# Designing a minibinder against a Nocardia F420-dependent enzyme

A tyrosine on a loop of the target offers a binder both an aromatic ring to lean on and a hydroxyl for hydrogen bonding. Around it lie hydrophobic side chains, exposed backbone and several charged groups. The target is a probable F420-dependent enzyme of the PPOX class from Nocardia, and the binder is a helical miniprotein of 64 residues. All structures and binding effects described here are computed, not measured.

Target sequence: MFVTRPDPANRNRDAFGGVVQGMTAQTSDHPAAPVVDTGTEFGAKVAERLGRESVIWLTTVGPSGTPQPNPVWFQWRDGEFLLFSQPDKAKLRNIAHNPRVSLNLNSTESGGDVVVLTGTARIVEEWPSDEEIAAYTEKYTQGLVEINMTAAEFYAEYSVPVRITPNRLRGF

Starting binder: MDESLKPDRIQVAVIYKAVGREVLKGMNREQIKEVIREYLPLMQDGVSDEQIDDYADLVEELNQ

In silico complex, binder last:
């Protein structure tokens, strides 16, 4: 069993009134646990929902400082989000100004099944791999029919790939 | 031309889920515009009359 520390080890105990946090195991010798850790029950549930659910709410922050949530399509793969935007949208200008974003799935009506992630977004110049495109297209086969687009038409219009690397997962 | 005002088909797909596709297909243009006035501001700031018309055009296309 290769148990990396899913949370920081006790940082308080080895100091005699000194700085305990400076001795934290988050120094370079231990790989950090993945943000969505499928080795845990909750992380596995989150990964399953991110693979299945069509829409996530992406919140970006513009120059005014007001958070702006938008519904987006997305692929969750290899610990990262991939999404596509039309050019010149507010979310792109916001990300260019402030790359810190929040992502959340819908809860149940009474507030259960909460999934919230924060992370860093980047607008990428390199087009995603054929494998990534095939997976995204497969996820949205029915969605593309509903919006009357072929995959080729979609990527021609939603031509700006954005990747989001999460840094924190919250929920229950 | 402000490309940021181009209708987002993903937002329209969300509207179809909220209202029901068969319900929207039964609406005339003015009814469609009223739906857009109700729902589009829930998904973005700064909704203009021009955008409402552009989104109505898209819904009419998708209803075909």
């Amino acid at each position: 069993m290769f148990v990396t520390r899913p949370d920081p080890a006790n940082r308080n105990r080895d100091a005699f009134g000194g700085v305990v946090q400076g001795m934290t195991a988050q120094t370079s010798d231990h790989p950090a646990a993945p943000v969505v850790d499928t080795g845990t029950e909750f992380g596995a549930k989150v990964a399953e929902r991110l693979g299945r659910e069509s829409v996530i709410w992406l919140t970006t922050v513009g120059p005014s400082g007001t958070p702006q949530p938008n519904p987006v399509w997305f692929q969750w793969r290899d610990g990262e989000f991939l999404l596509f935007s039309q050019p010149d949208k507010a979310k792109l200008r916001n990300i260019a100004h402030n790359p810190r974003v929040s992502l959340n799935l819908n809860s149940t009506e009474s507030g259960g099944d909460v999934v919230v992630l924060t992370g860093t977004a980047r607008i990428v110049e390199e087009w995603p791999s054929d494998e990534e495109i095939a997976a995204y297209t497969e996820k949205y086969t029915q969605g593309l029919v509903e919006i009357n687009m072929t995959a080729a038409e979609f990527y021609a219009e939603y031509s700006v790939p954005v990747r989001i690397t999460p840094n924190r997962l919250r929920g229950f | 031309m402000d490309e940021s005002l181009k209708p987002d088909r993903i937002q329209v797909a969300v509207i179809y889920k909220a209202v029901g596709r068969e319900v929207l297909k039964g609406m005339n243009r003015e009814q469609i515009k009223e739906v857009i006035r109700e729902y589009l501001p829930l998904m973005q700031d700064g909704v203009s009359d021009e955008q409402i018309d552009d989104y109505a055009d898209l819904v009419e296309e998708l209803n075909q």

Each trial mutates the best binder so far, called the parent, and is judged against it.

## Trial 1: R9H

Binder Arg9, in the first helix, lies against target Ile147 and Met149 and hydrogen bonds to the Ile147 backbone. Its own backbone bonds to target Tyr158. What happens when it becomes histidine?

Predicted binding is reduced. His9 keeps the packing and adds contact with Tyr158, including another hydrogen bond, but loses the bond to Ile147. The shorter side chain probably cannot reach that backbone.

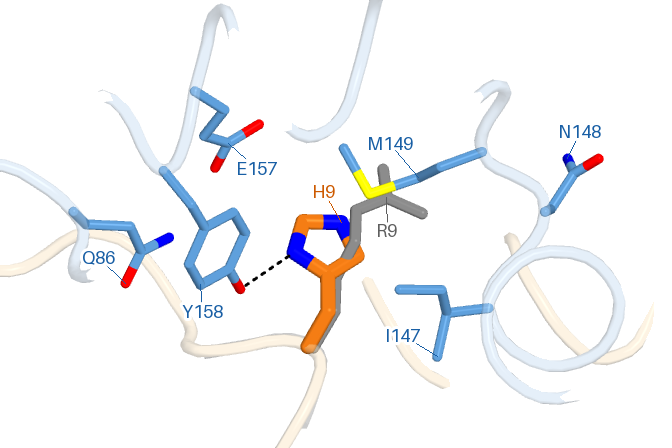
R9H near target Ile147, Met149 and Tyr158, with the old side chain in gray, the new one in orange and target residues in blue. These views use one predicted model apiece and draw its polar contacts as dashes; a bond that most other predictions lack is treated as absent in the text.

## Trial 2: R9K

Can lysine, also long and positive, stand in for binder Arg9 against target Ile147 and Met149?

The modelled interaction gets weaker. Lys9 keeps the packing and forms a salt bridge with target Glu157, yet it too lacks the bond to the Ile147 backbone. Both replacements therefore suggest that this bond matters more than charge alone.

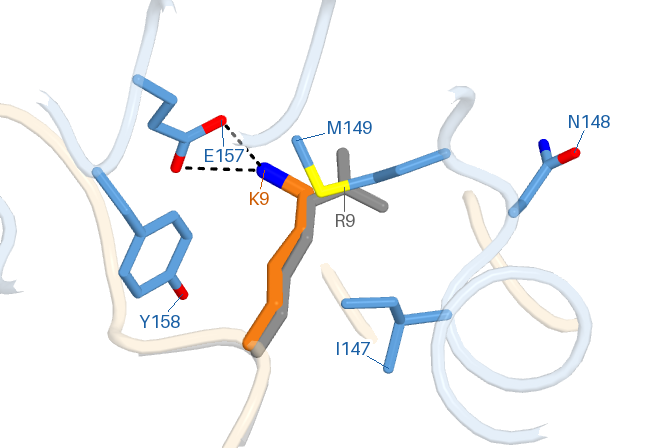
R9K beside target Ile147, Met149, Glu157 and Tyr158.

## Trial 3: K6Y and E61M

Binder Lys6, in the N-terminal loop, bonds through its backbone to target Lys89, while binder Glu61, in the fourth helix, only grazes target Asn148. How do tyrosine and methionine fare in their places?

The result is a large predicted loss. Both new residues keep the old contacts, but binder Ser4 loses its backbone bond to Lys89. The loop may sit less well, though neither mutation can be singled out.

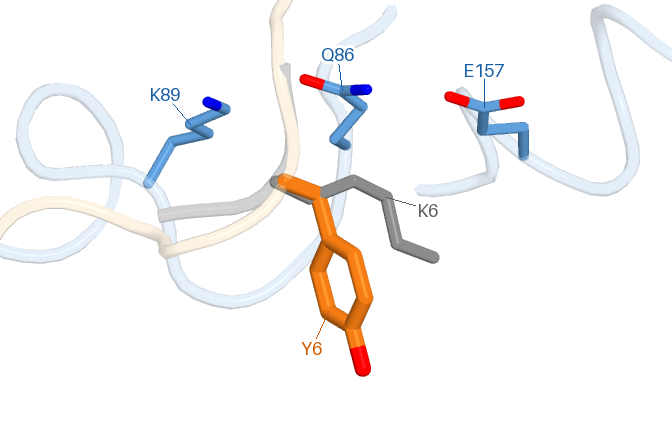
K6Y near target Gln86, Lys89 and Glu157.

## Trial 4: E3R, I10K and K17R

Binder Glu3 rests on target Asp88. In the binder's first helix, Ile10 nestles among target Val72, Trp73, Phe154 and Tyr158, and Lys17 pairs with target Glu146. What follows when all three mutate?

Predicted affinity decreases sharply, and the binder has no reliable placement. Burying a lysine in the hydrophobic pocket at position 10 is a plausible cause, but it is not tested alone.

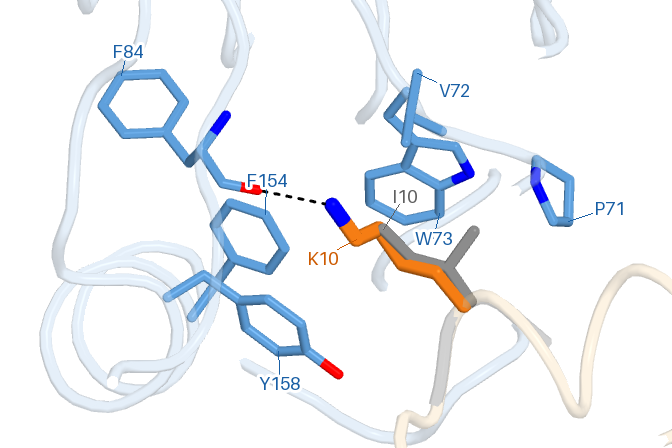
I10K among target Val72, Trp73, Phe154 and Tyr158.

## Trial 5: L62A

Near the binder's C-terminus, Leu62 covers target Ile147 and Asn148. What does trimming it to alanine do?

This mutation is strongly disfavored by the calculation, which no longer settles on a bound arrangement. A methyl group is probably too small to cover Ile147, and it may also give the binder's own fold less support.

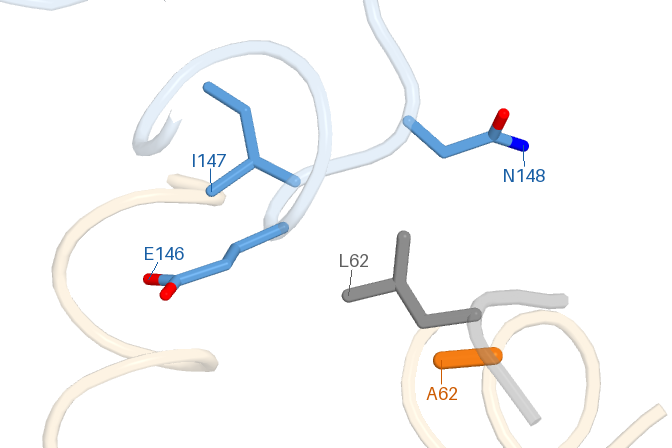
L62A beside target Glu146, Ile147 and Asn148.

## Trial 6: A13F

Binder Ala13, in the first helix, makes only glancing contact with target Ile147. What does a phenylalanine do here?

Predicted binding is improved, and this design becomes the parent. Phe13 reaches target Ser54, Val55, Trp73, Glu146 and Ile147. Its ring appears to fill a largely hydrophobic hollow that alanine leaves empty.

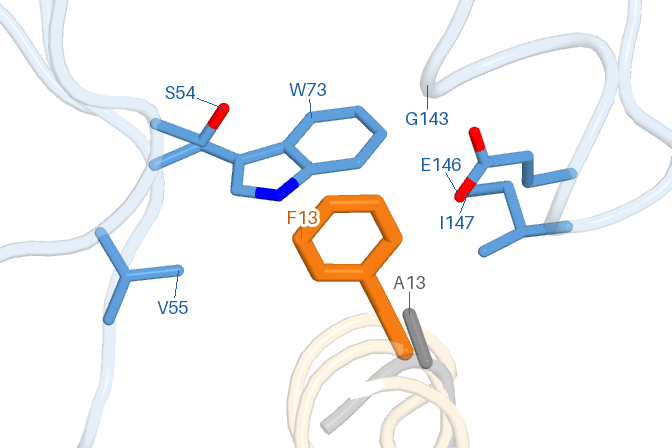
A13F among target Ser54, Val55, Trp73, Glu146 and Ile147.

## Trial 7: D8E, F13V and R21S

Binder Asp8, just before the first helix, hydrogen bonds to target Tyr158, and Phe13 fills the hollow by target Trp73. Binder Arg21, in the second helix, bonds to the backbone of target Glu146. How does changing all three turn out?

The modelled interaction gets much weaker, with no dependable pose. Valine offers less bulk, serine less reach, and glutamate moves the carboxylate outward. Any of these could contribute.

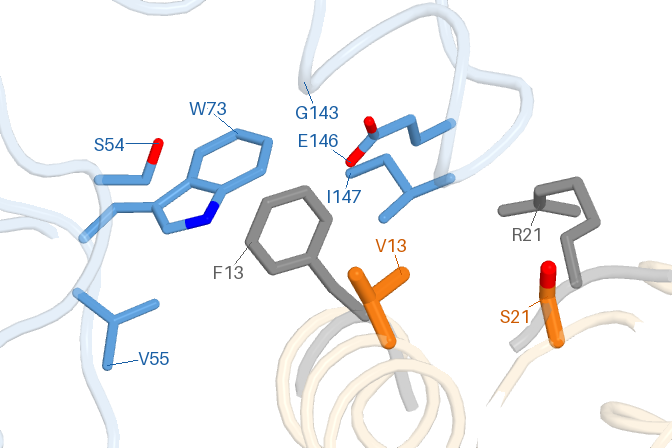
F13V and R21S near target Val55, Trp73, Glu146 and Ile147.

## Trial 8: G26A and V59I

Neither Gly26 in the binder's second helix nor Val59 in its fourth has lasting contact with the target. What comes of adding a carbon to each?

Predicted binding is essentially unchanged, so the parent stays. The new residues also remain off the interface, which likely explains the indifference.

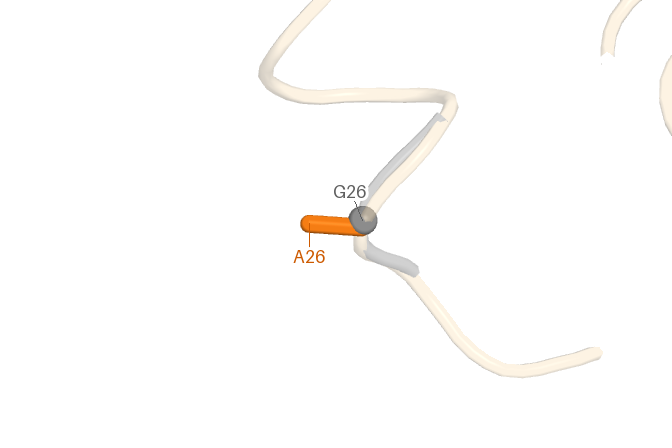
G26A, with no target residue close enough to be drawn.

## Trial 9: P7A, K17F and D45Y

Binder Pro7 bonds through its backbone to target Gln86, and binder Lys17 forms a salt bridge with target Glu146. Asp45, in a later binder loop, hydrogen bonds to target Gln68. What is the effect of alanine at the first site and aromatic rings at the others?

Together they bring a large predicted loss. Ala7 keeps the backbone bond and Tyr45 leans on Gln68, but Phe17 has no stable partner. The missing salt bridge may be responsible, as may a loop made looser without proline.

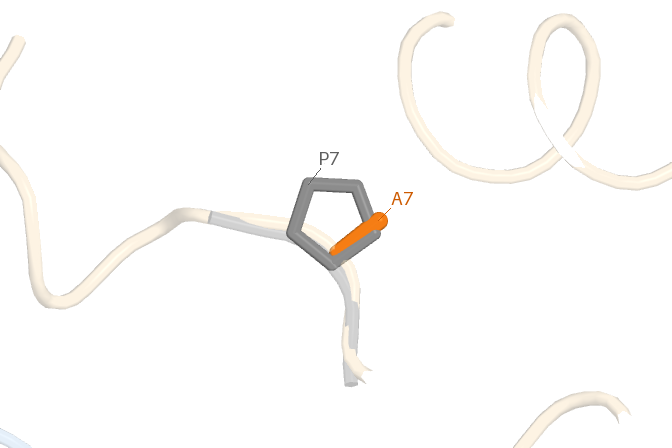
P7A, with no target residue near enough to appear.

## Trial 10: S4K and D8T

In the binder's N-terminal loop, the Ser4 backbone bonds to target Lys89, and Asp8 bonds to target Tyr158. How does the loop respond to lysine and threonine?

Predicted affinity decreases steeply, and the binder's position becomes uncertain. The pair adds a positive charge and removes a negative one near target Lys89 and Lys91, which may be unfavorable. Threonine may also fail to hold Tyr158.

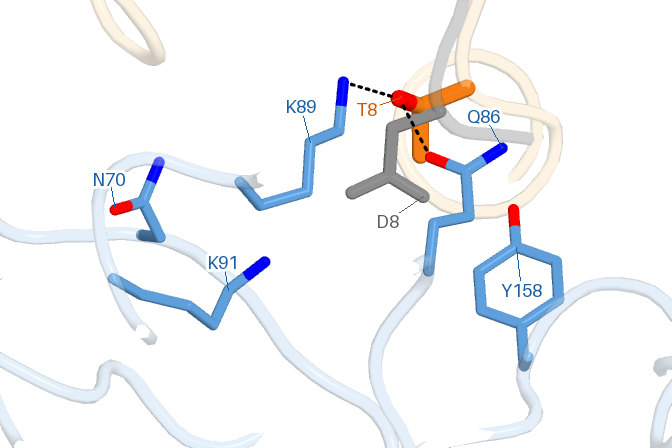
D8T near target Gln86, Lys89, Lys91 and Tyr158.

## Trial 11: E3L

In the parent, binder Glu3 lies against target Pro87 and Asp88. Does a hydrophobic leucine change anything?

Predicted binding stays about level, and the mutation is not kept. Leu3 merely brushes the same residues, suggesting that this side chain contributes little.

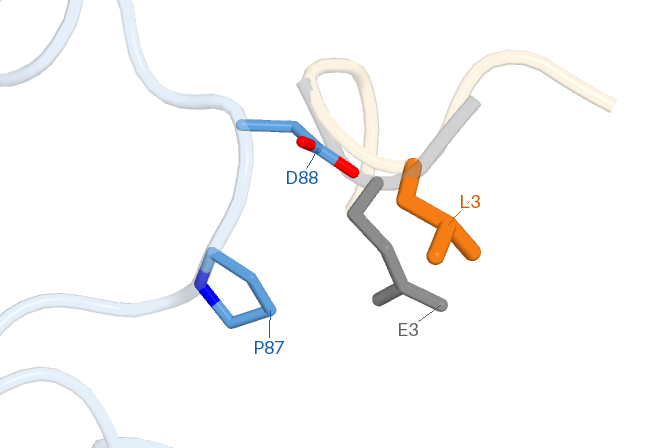
E3L beside target Pro87 and Asp88.

## Trial 12: E3L and D45P

Binder Glu3 still touches target Pro87 and Asp88, and binder Asp45 still bonds to target Gln68. What if the leucine comes with a proline at position 45?

The pair gives a predicted gain and is carried forward. Leu3 rests on Pro87, and Pro45 on Gln68. Since E3L alone is neutral, the gain probably comes from proline or from the combination. Proline may stiffen its loop in a useful shape.

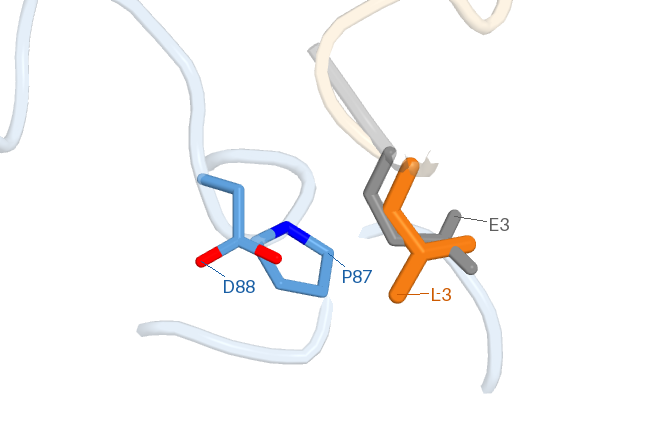
E3L with neighboring target Pro87 and Asp88.

## Trial 13: Y39E, L58T and L62I

Binder Tyr39, in the third helix, and Leu58, in the fourth, have no persistent target contacts. Binder Leu62 covers target Ile147 and Asn148. How do two polar replacements and an isomer of leucine fare?

The modelled interaction gets stronger, and all three enter the parent. Glu39 and Thr58 stay off the interface, while Ile62 still covers Ile147. Binder Arg21 now lies against target Glu146, and binder Glu61 loses a hydrogen bond to Asn148. These shifts do not clearly explain the gain or show which mutation supplies it.

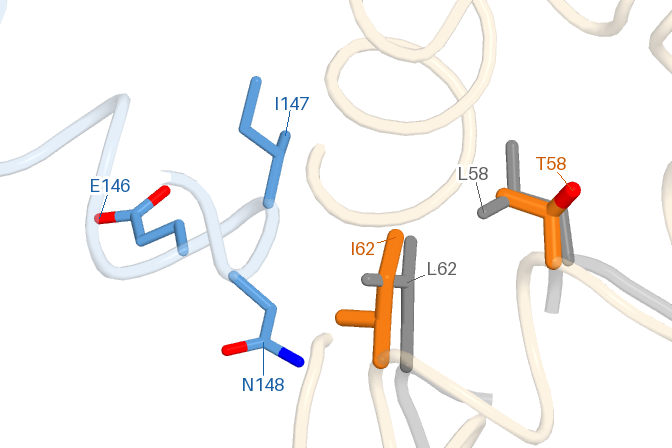
L62I and L58T near target Glu146, Ile147 and Asn148.

## Trial 14: D8S, R9V and M43F

Binder Asp8 and Arg9 engage target Tyr158, with Arg9 also holding target Ile147 and Met149. Met43, in the binder's third helix, sits on target Trp57 and Pro71. What happens with two smaller residues and a more rigid one?

Predicted binding is greatly reduced, and no convincing complex emerges. Valine cannot make arginine's bond to the Ile147 backbone, which fits the earlier position 9 results, but the other mutations may also cost something.

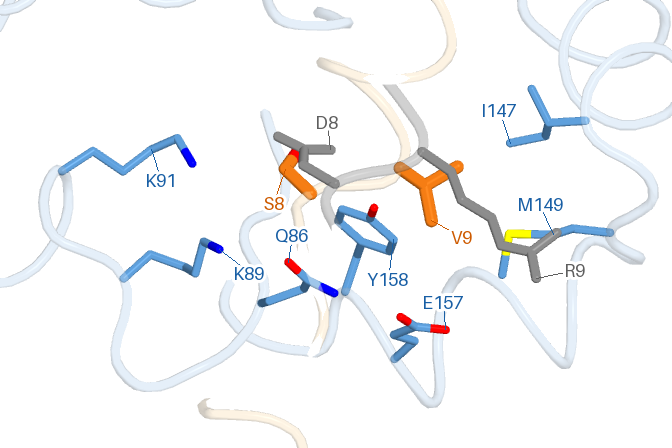
R9V and D8S near target Lys89, Ile147, Met149 and Tyr158.

## Trial 15: D8W and Q11Y

Binder Asp8 bonds to target Tyr158. Gln11, in the binder's first helix, bonds to target Asn70 and touches target Pro71. How do aromatic residues compare?

They are heavily disfavored by the calculation, leaving the binding mode unresolved. The rings may crowd this polar area or disrupt its hydrogen bonds, and their separate effects are unknown.

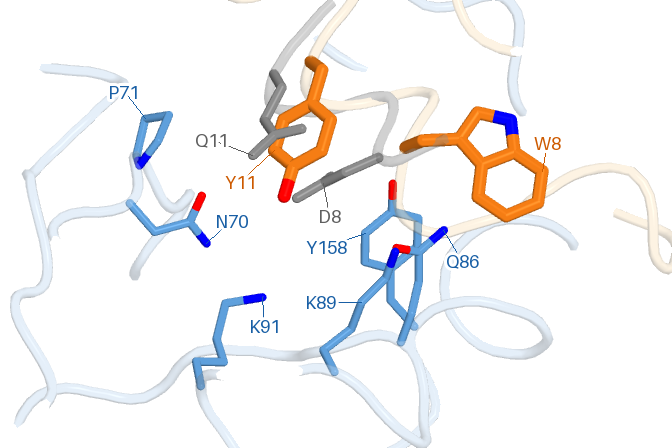
Q11Y and D8W laid onto the parent's pose, near target Asn70, Pro71, Lys89 and Tyr158.

## Trial 16: Q44E

Binder Gln44 sits in a loop without a regular target partner. What does a negative charge do there?

Predicted affinity holds roughly steady, and the parent is retained. Glu44 finds no partner either, so the charge probably has little to act on.

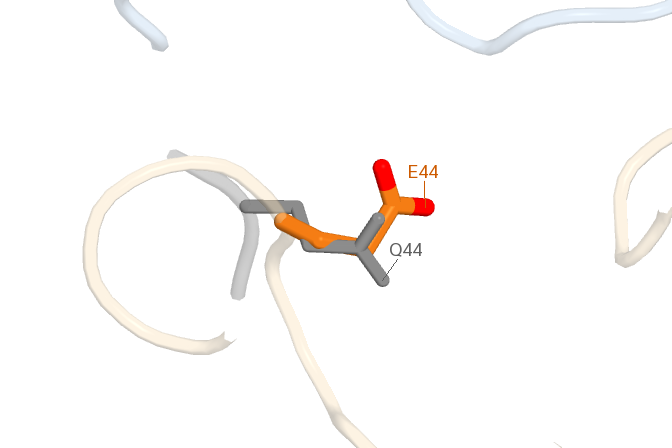
Q44E, with no target residue close enough to be shown.

## The best design

The design from trial 13 is the best overall, carrying E3L, A13F, Y39E, D45P, L58T and L62I. Its predicted binding is far better than that of the starting binder, and its interface is modelled with confidence.

Final binder: MDLSLKPDRIQVFVIYKAVGREVLKGMNREQIKEVIREELPLMQPGVSDEQIDDYADTVEEINQ

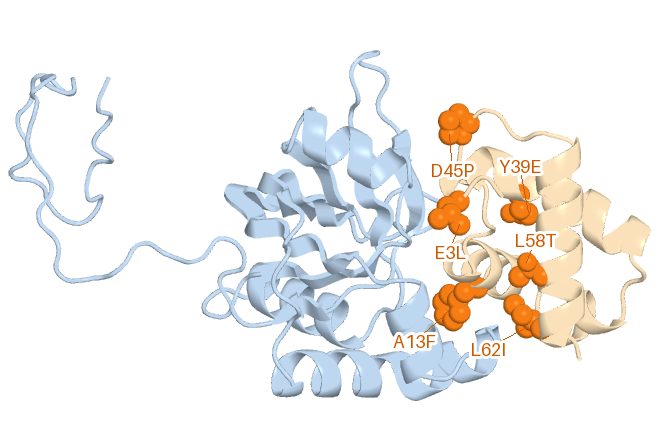
The whole final complex, with the target in pale blue, the binder in pale orange and side chains that differ from the start as orange spheres.

## What this target wants from a binder

The predictions favor hydrophobic coverage bordered by well-placed polar bonds. Single mutations give the clearest guidance on the binder: arginine at position 9 to reach the target's Ile147 backbone, a large ring at 13 between target Val55, Trp73 and Ile147, and a bulky aliphatic residue at 62 over Ile147. The calculation disfavors histidine or lysine at 9 and alanine at 13 or 62.

Other preferences are less certain because they rest on contacts and combined mutations. Binder Ile10 fills the pocket by target Phe154, and binder Met43 covers target Trp57 and Pro71. Binder Asp8, Gln11, Lys17 and Arg21 supply polar partners for target Tyr158, Asn70 and Glu146, while the backbone at binder positions 4, 6 and 7 holds target Lys89 and Gln86. Proline appears to suit binder position 45, although its contact with target Gln68 is not a steady feature of the final model.

The predictions argue for caution about placing a charge at binder position 10, losing the salt bridge at 17 or replacing Asp8, since every variant that does so, always alongside other mutations, shows a large predicted loss.